# Redesigning a minibinder against a GIY-YIG nuclease family protein

The surface this binder covers is largely helical and rich in arginine, with contributions from nearby strands and loops. It belongs to a bacterial GIY-YIG nuclease family protein, and the sequence shown may be just one domain. The binder is a helical miniprotein of 94 residues.

Target: MSDWTVYIIRCSDDSYYTGITTDVERRFEQHLSGKGAKYFYGRSPVEVVYTEYCENRSLASRREAQIKGLDRAQKIRLFSLPS

Starting binder: SEAYQDLLDALGDYGDVTEGEMRRAVERVVRYGSLEEVRDLVELFRGGIRNDRREVRRTRSPAMRRLFRSMVRVDTRLLPLLERRLAELAAAAQ

Structure prediction before any mutation:
Amino acid sequence: MSDWTVYIIRCSDDSYYTGITTDVERRFEQHLSGKGAKYFYGRSPVEVVYTEYCENRSLASRREAQIKGLDRAQKIRLFSLPS
Amino acid sequence: SEAYQDLLDALGDYGDVTEGEMRRAVERVVRYGSLEEVRDLVELFRGGIRNDRREVRRTRSPAMRRLFRSMVRVDTRLLPLLERRLAELAAAAQ
């Protein structure tokens, strides 16, 4: 059974990108190399600032949507929480 | 294999990939995937469809309900390709 991770990347323009994947390191490199999300065509990924384990893709997708609904201050508070 | 990893990537990008792109990713796994990889994906798709159906019932967001219904529809159409291939590979291994 594959493990799914919700992640947040801090970008070169100080924006935050939220996504889901089974392999954060691989996905970060895809984004960096231009093989990932279109969001990164105009900005570079700088670092992964948050990860959260989810048991399956459905839960990860729901959590992703919740996090995308947060404002900047709320997202920053997530980075302060124990993983 | 690369085909296996590419399919996992597509499953995480559901909103960005078309059904056609998802089908092509599945077809590459059917063509190039190992018995172990195809078996894993059959289990992943079966569980995923069950979980997504549960989310359709549970969510209060019309947008999320549409997303999960679409995921169920696409995965249900594609699962038989993986199941057929799994049966072929399992038979060949015996």
């Amino acid at each position: 059974m594959s493990d799914w991770t919700v992640y947040i990347i801090r970008c070169s323009d100080d924006s935050y990108y939220t996504g889901i994947t089974t392999d954060v390191e691989r996905r970060f490199e895809q984004h960096l190399s231009g093989k990932g999300a279109k969001y990164f065509y105009g900005r570079s990924p700088v670092e992964v600032v948050y990860t959260e384990y989810c048991e399956n893709r459905s839960l990860a997708s729901r959590r992703e949507a919740q996090i995308k609904g947060l404002d900047r201050a709320q997202k920053i508070r997530l980075f302060s929480l124990p993983s | 294999s690369e085909a296996y990893q590419d399919l996992l990537d597509a499953l995480g990008d559901y909103g960005d990939v078309t059904e056609g792109e998802m089908r092509r990713a599945v077809e590459r796994v059917v063509r190039y995937g190992s018995l172990e990889e195809v078996r894993d994906l059959v289990e992943l798709f079966r569980g995923g469809i069950r979980n997504d159906r549960r989310e359709v019932r549970r969510t209060r967001s019309p947008a999320m309900r549409r997303l999960f219904r679409s995921m169920v529809r696409v995965d249900t159409r594609l699962l038989p390709l993986l199941e057929r291939r799994l049966a072929e590979l399992a038979a060949a291994a015996q």

Every structure, gain, loss and neutral result here is estimated by computation rather than measured. Each trial mutates the best design so far, called the reference, and is compared with it. Mutations are always in the binder, and residues of the target are identified as such.

## Trial 1

What happens on changing aspartate 40 to glutamate, leucine 44 to phenylalanine and arginine 58 to glycine? In helix 3, Asp40 grazes target Met1 and Ser2, Leu44 grazes target Ser2 and Trp4, and Arg58 lies near the like charge of target Arg62.

Predicted affinity is about the same, so the reference stays. Glu40 hydrogen-bonds to the backbone of target Met1, Phe44 packs against target Met1, Trp4 and Arg57, and Gly58 makes no lasting contact. The added contacts and removed repulsion look helpful, yet bring no net benefit.

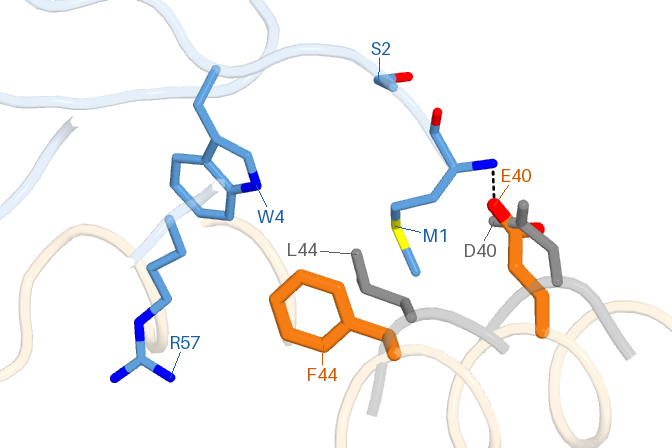
Leucine 44 to phenylalanine and aspartate 40 to glutamate, with old side chains in gray, new ones in orange and target Met1, Ser2, Trp4 and Arg57 in blue. Only one of the repeated predictions is pictured each time, with dashes for its possible hydrogen bonds; the text goes by what most predictions agree on, which may be fewer bonds.

## Trial 2

How does the design respond to glutamine 5 to tyrosine? Gln5, in helix 1, packs against target Arg26.

The result is a predicted gain, and this design becomes the reference. Tyr5 keeps the same partner, while binder Asp9 gains packing against target Arg27. An aromatic ring probably offers the arginine a broader, firmer surface than glutamine does.

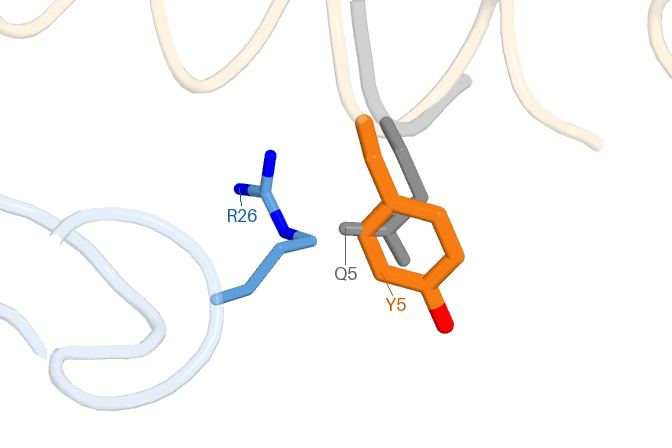
Glutamine 5 to tyrosine, beside target Arg26.

## Trial 3

What follows from phenylalanine 68 to leucine? The ring of Phe68, in helix 4, rests on target Ser58 and Ser61.

The variant is a poorer predicted binder and is set aside. Leu68 makes no lasting contact, and binder Met64 shifts from target Ala65 to Arg62. Leucine is hydrophobic too, but seems to lack the reach and flat face needed to cover the serines.

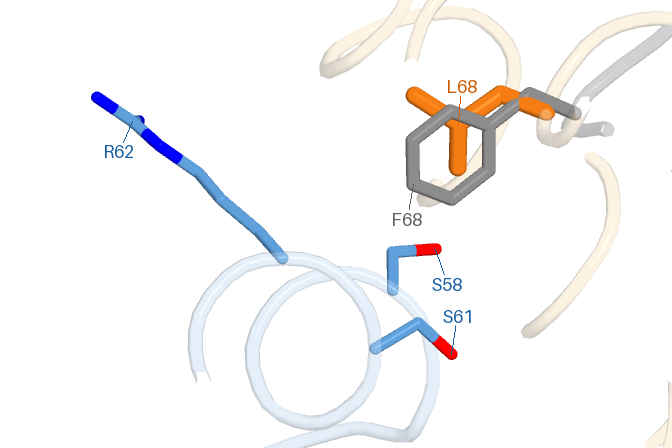
Phenylalanine 68 to leucine, with target Ser58, Ser61 and Arg62.

## Trial 4

What do leucine 11 to phenylalanine and aspartate 40 to glycine do together? Leu11, in helix 1, packs against target Trp4 and Arg57 and has a backbone hydrogen bond with the latter. Asp40 only brushes target Met1 and Ser2.

Predicted affinity is lower, and neither mutation is kept. Phe11 retains leucine's contacts, while Gly40 loses a marginal one. This explains little, though glycine's flexibility may unsettle helix 3.

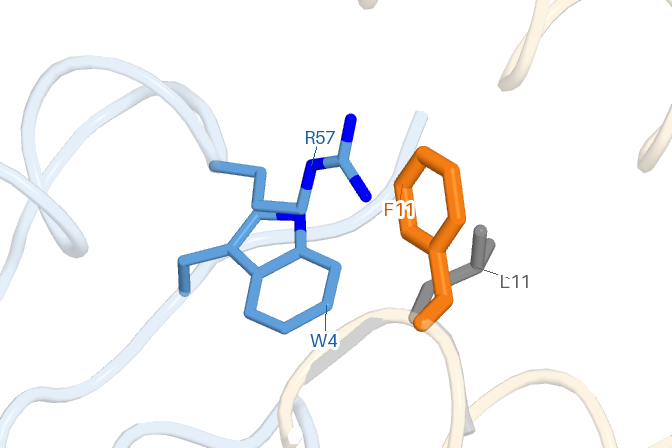
Leucine 11 to phenylalanine, near target Trp4 and Arg57.

## Trial 5

What comes of glutamate 2 to aspartate, methionine 71 to phenylalanine and aspartate 75 to leucine? Glu2 has no steady partner. In helix 4, Met71 packs against target Arg57, and Asp75 forms a salt bridge with it.

This design is expected to be a stronger binder, and all three mutations enter the reference. Phe71 packs on target Arg57, Leu75 only grazes it, and Asp2 stays out of contact. Binder Asn51 gains packing on target Asn56, and Phe68 on target Arg62, while Leu11's contacts fade. A ring against the arginine may outweigh the lost salt bridge, but no mutation can be credited alone.

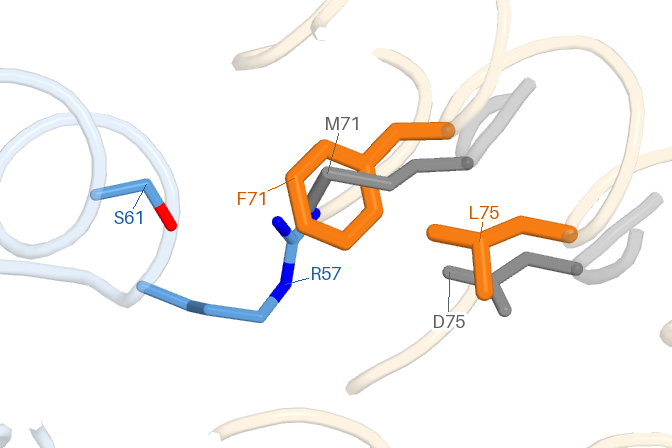
Methionine 71 to phenylalanine and aspartate 75 to leucine, with target Arg57 and Ser61.

## Trial 6

What is the effect of glutamate 55 to lysine with methionine 64 to asparagine? Glu55 forms a salt bridge with target Arg62, and Met64 packs against target Arg62 and Ala65.

The pair brings a large predicted loss and is dropped. No reliable bound arrangement emerges. Lysine would face a positive charge with another, and asparagine would shorten a hydrophobic contact, so either could be responsible.

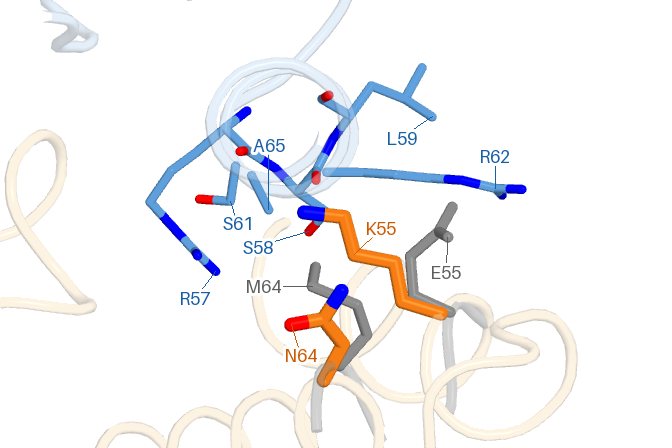
Glutamate 55 to lysine and methionine 64 to asparagine, overlaid on the reference pose near target Arg62 and Ala65.

## Trial 7

How does the binder fare with leucine 8 to alanine, asparagine 51 to aspartate and phenylalanine 68 to tyrosine? Leu8 skims target Trp4 and Thr22, Asn51 packs on target Asn56, and Phe68 covers target Ser58, Ser61 and Arg62.

It is predicted to bind far worse, leaving the reference in place. Ala8 and Asp51 keep their predecessors' contacts. Tyr68 packs on target Ser58 and hydrogen-bonds to its backbone, but leaves the other two partners. The hydroxyl may pull the ring out of position, although the other mutations could contribute.

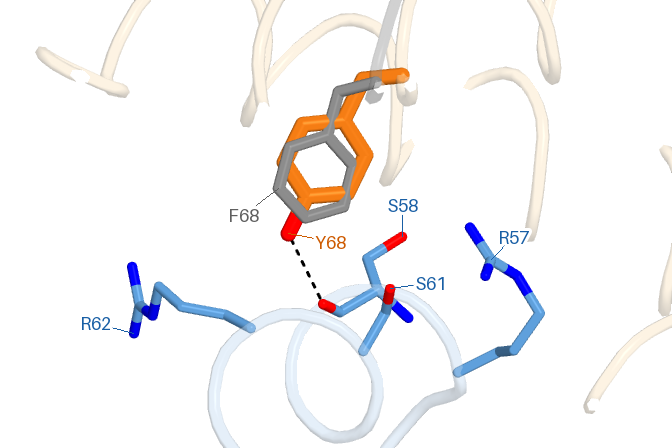
Phenylalanine 68 to tyrosine, among target Arg57, Ser58, Ser61 and Arg62.

## Trial 8

Where do tyrosine 5 to histidine and glutamate 55 to aspartate lead? Tyr5 lies against target Arg26, and Glu55 pairs with target Arg62.

Predicted affinity is much lower, so both are discarded. His5 and Asp55 keep those partners, salt bridge included. However, binder Asn51 leaves target Asn56, and target Ser58 loses its backbone hydrogen bond with Asp52 and its packing with Phe68. Perhaps the shorter acid reaches its arginine only by shifting the binder; the smaller ring may also matter.

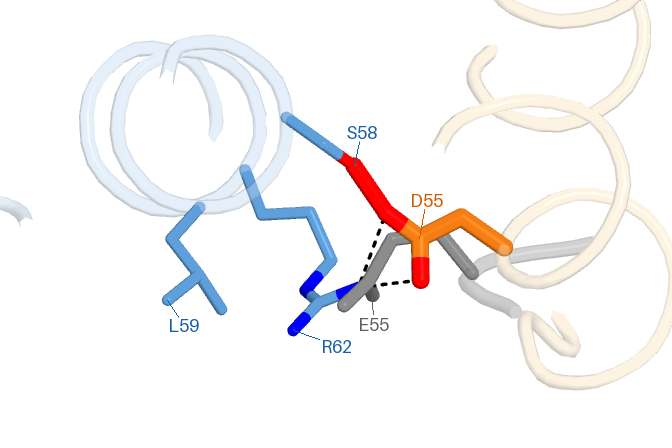
Glutamate 55 to aspartate, with target Ser58, Leu59 and Arg62.

## Trial 9

What results from leucine 8 to phenylalanine and methionine 64 to threonine? Leu8 lightly touches target Trp4 and Thr22, while Met64 packs on target Arg62 and Ala65.

A weaker binder is expected, and the reference holds. Phe8 packs against both of leucine's neighbors, but Thr64 only grazes target Ala65. Binder Tyr5 loses target Arg26, Asp9 its salt bridge with target Arg27, and Asn51 its packing on target Asn56. The new packing apparently fails to repay these losses.

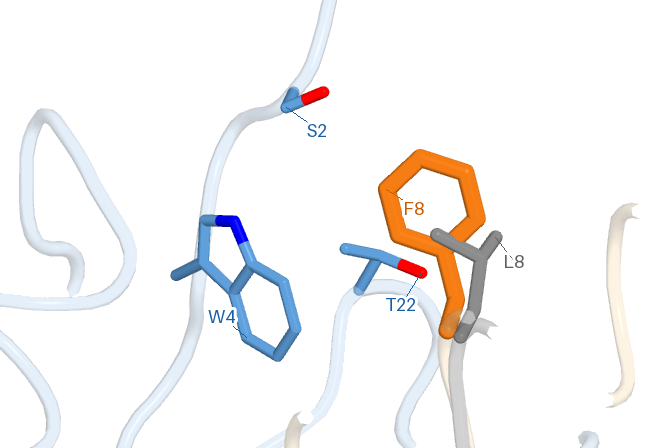
Leucine 8 to phenylalanine, facing target Ser2, Trp4 and Thr22.

## Trial 10

What if we change aspartate 52 to glutamine and phenylalanine 68 to glutamine? Asp52 forms a salt bridge with target Arg57 and hydrogen bonds with target Ser58, one involving backbone. Phe68 packs on target Ser58, Ser61 and Arg62.

This is a far poorer predicted binder and goes no further. Its position on the target is uncertain. Removing both a charge and a ring probably strips too much support from around target Ser58.

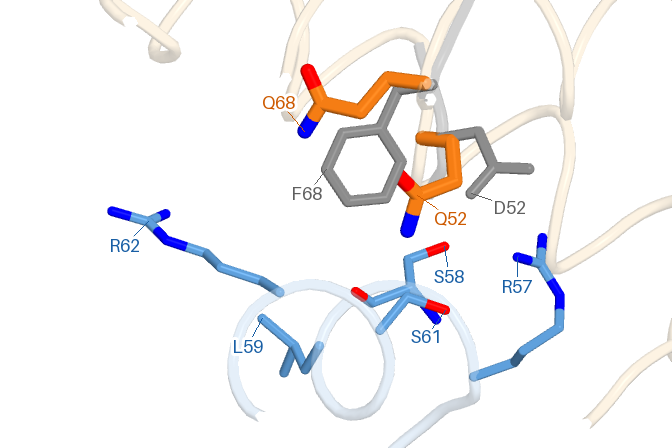
Aspartate 52 to glutamine and phenylalanine 68 to glutamine, overlaid on the reference pose near target Arg57, Ser58, Ser61 and Arg62.

## Trial 11

How do leucine 11 to tyrosine, glycine 12 to aspartate and arginine 58 to lysine play out? Leu11 now just brushes target Trp4 and Arg57, and Gly12 brushes target Trp4, Ile20 and Glu64. Arg58 sits near target Arg62.

The predicted loss is large, and none is retained. The modelled complex is too uncertain to read contacts from. Lysine preserves the charge at 58, so crowding at 11 and 12 is a plausible, untested explanation.

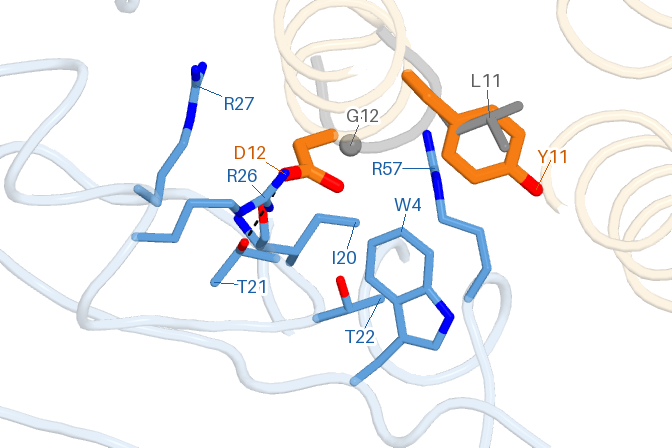
Glycine 12 to aspartate and leucine 11 to tyrosine, with target Trp4, Ile20, Arg26, Arg27 and Arg57.

## Trial 12

What does glycine 12 to alanine do alone? Gly12 makes only glancing contact with target Trp4, Ile20 and Glu64.

Predicted binding is essentially unchanged, and the reference keeps glycine. Ala12 packs against target Ile20. There seems to be room for a methyl group, but little reward for it.

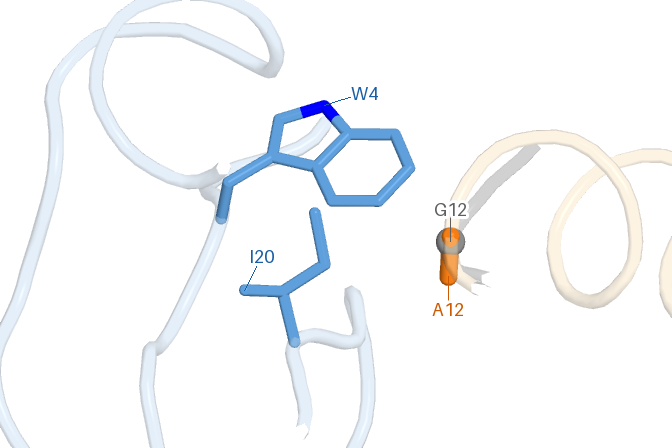
Glycine 12 to alanine, beside target Trp4 and Ile20.

## Trial 13

What about glutamate 88 to alanine? Glu88, in helix 4, has no steady contact with the target.

The variant is predicted to bind about as well and is not adopted. Ala88 makes no contact either, as suits a position away from the interface.

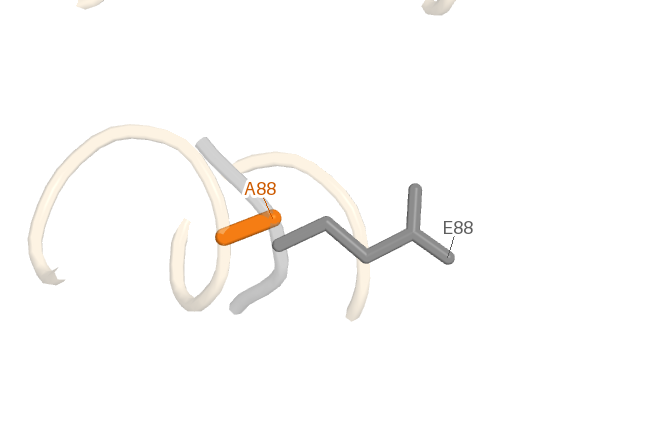
Glutamate 88 to alanine, with no target residue near enough to show.

## Trial 14

What happens with asparagine 51 to aspartate, aspartate 52 to methionine and arginine 58 to glutamate? Asn51 packs on target Asn56, Asp52 bonds with target Arg57 and Ser58, and Arg58 neighbors target Arg62.

The design is expected to be a much weaker binder and is rejected. It has no dependable modelled pose. Glutamate could in principle attract target Arg62, but methionine cannot reproduce Asp52's polar bonds, making that substitution the likeliest cause.

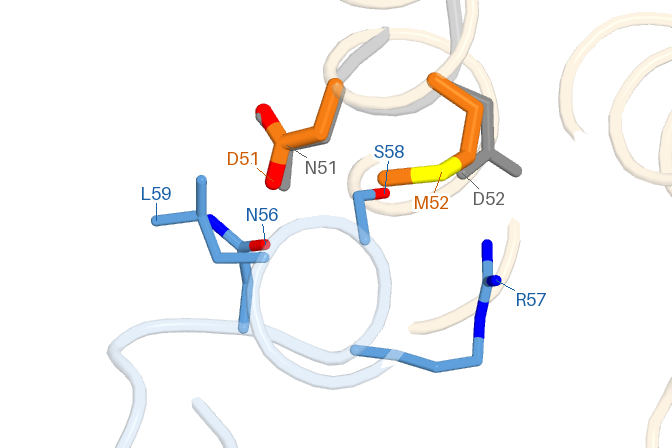
Aspartate 52 to methionine and asparagine 51 to aspartate, overlaid on the reference pose near target Asn56, Arg57 and Ser58.

## Trial 15

What follows from glycine 12 to arginine and glutamate 55 to alanine? Gly12 skims target Trp4, Ile20 and Glu64, and Glu55 makes the salt bridge with target Arg62.

Predicted affinity is far lower, and the reference stands. The binder cannot be placed with confidence. Alanine removes the salt bridge, while arginine brings bulk and positive charge toward an already positive surface; both may hurt.

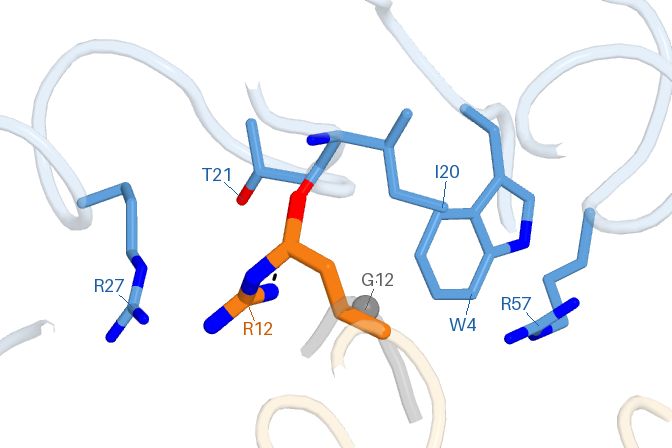
Glycine 12 to arginine, near target Trp4, Ile20, Thr21, Arg27 and Arg57.

## Trial 16

How does the design take aspartate 52 to histidine and methionine 64 to leucine? Asp52 holds target Arg57 and Ser58 through polar bonds, and Met64 rests on target Arg62 and Ala65.

It is predicted to bind much worse, so neither carries forward. His52 touches both old partners and hydrogen-bonds to target Arg57, but lacks the salt bridge and the bonds to target Ser58. Leu64 keeps only target Ala65, and binder Phe68 loses target Ser58 and Arg62. Similar contact partners apparently do not make up for different chemistry.

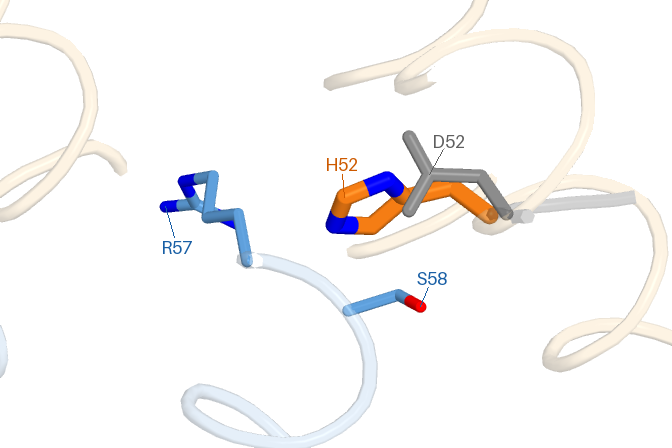
Aspartate 52 to histidine, against target Arg57 and Ser58.

## Trial 17

What comes of glycine 12 to glutamate, glutamate 55 to tyrosine and leucine 75 to glutamine? Gly12 grazes target Trp4, Ile20 and Glu64, Glu55 pairs with target Arg62, and Leu75 brushes target Arg57.

Together they give a large predicted loss and are set aside. Glu12 makes many contacts, including salt bridges with target Arg26 and Arg27 and hydrogen bonds to target Thr21 and Thr22. Gln75 remains peripheral. Tyr55 packs on target Arg62 without a salt bridge, binder Asn51 leaves target Asn56, and Asp52 loses its backbone hydrogen bond with target Ser58. The weakened helix 3 contacts may outweigh everything gained at 12.

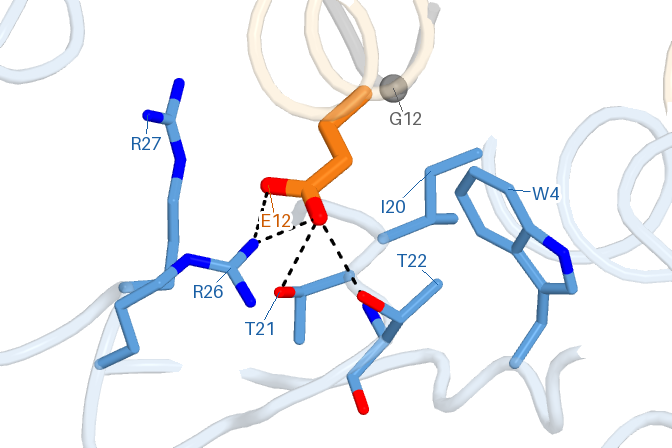
Glycine 12 to glutamate, among target Trp4, Ile20, Thr21, Thr22, Arg26 and Arg27.

## Trial 18

What is the effect of asparagine 51 to alanine? Asn51 packs against target Asn56.

The variant is a poorer predicted binder, and asparagine stays. Ala51 only grazes target Asn56 and Ser58, suggesting that this position needs enough length to reach the target loop.

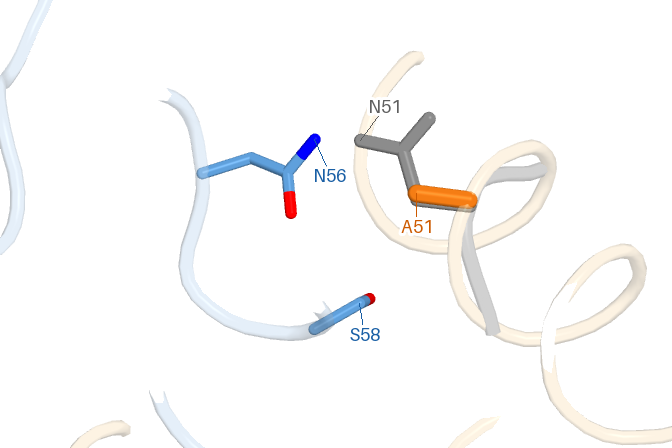
Asparagine 51 to alanine, near target Asn56 and Ser58.

## Trial 19

Where do glycine 15 to serine and asparagine 51 to aspartate lead? Gly15, in helix 1, has no steady target contact, while Asn51 rests on target Asn56.

Predicted affinity is higher, and both mutations join the reference. Asp51 keeps the packing and adds a hydrogen bond to target Asn56; Ser15 stays out of contact. The bond is a plausible cause, though serine could also steady its helix. Asp51 appeared in the predicted losses of trials 7 and 14, but with different companions and without that bond being seen.

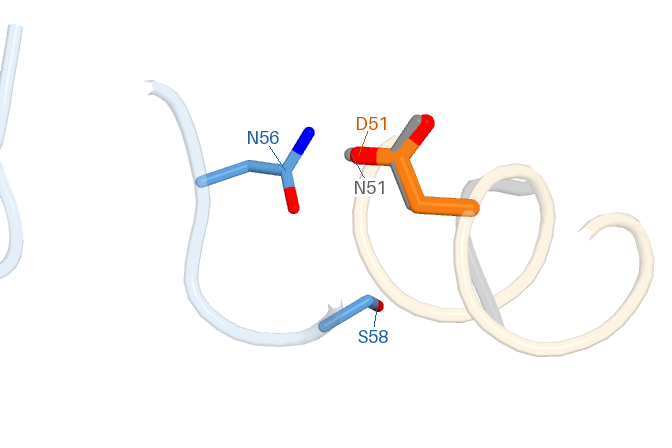
Asparagine 51 to aspartate, with target Asn56 and Ser58.

## The best design and what the target wants

The design from trial 19 is the best overall. It carries Asp2, Tyr5, Ser15, Asp51, Phe71 and Leu75, has a confidently modelled interface, and is predicted to bind far better than the start.

Final binder: SDAYYDLLDALGDYSDVTEGEMRRAVERVVRYGSLEEVRDLVELFRGGIRDDRREVRRTRSPAMRRLFRSFVRVLTRLLPLLERRLAELAAAAQ

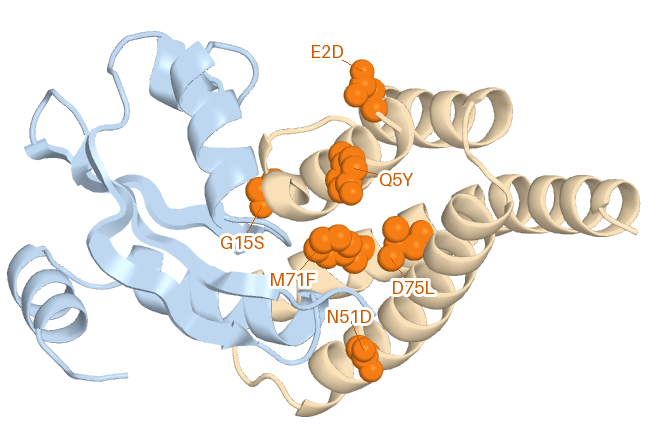
The final complex, with the target in pale blue, the binder in pale orange and side chains that differ from the start as orange spheres.

The predictions favor meeting this target's arginines with both acids and aromatic rings. In binder helix 1, Tyr5 lies against target Arg26. Asp9 pairs with target Arg26 and Arg27 and hydrogen-bonds to target Gln30, while Asp13 also pairs with target Arg27; neither acid was varied.

In helix 3, they favor Asp51 for target Asn56, Asp52 for target Arg57 and Ser58, and Glu55 for target Arg62. Every variant replacing Asp52 or Glu55 suffers a large predicted loss, although each carries other mutations too. In helix 4, they favor a long, flexible Met64 on target Arg62 and Ala65, Phe68 across target Ser58, Ser61 and Arg62, and Phe71 on target Arg57.

The clearest changes to avoid are leucine at binder position 68 and alanine at 51, each tested alone. Combined mutations also argue against shortening or neutralizing Glu55, removing the charge at 52, and placing anything larger than alanine at 12. Extra contacts at 8, 12, 40 and 44 bring no predicted gain in the variants tried, so the predictions favor preserving the fit along target Asn56 to Ala65 over enlarging the interface.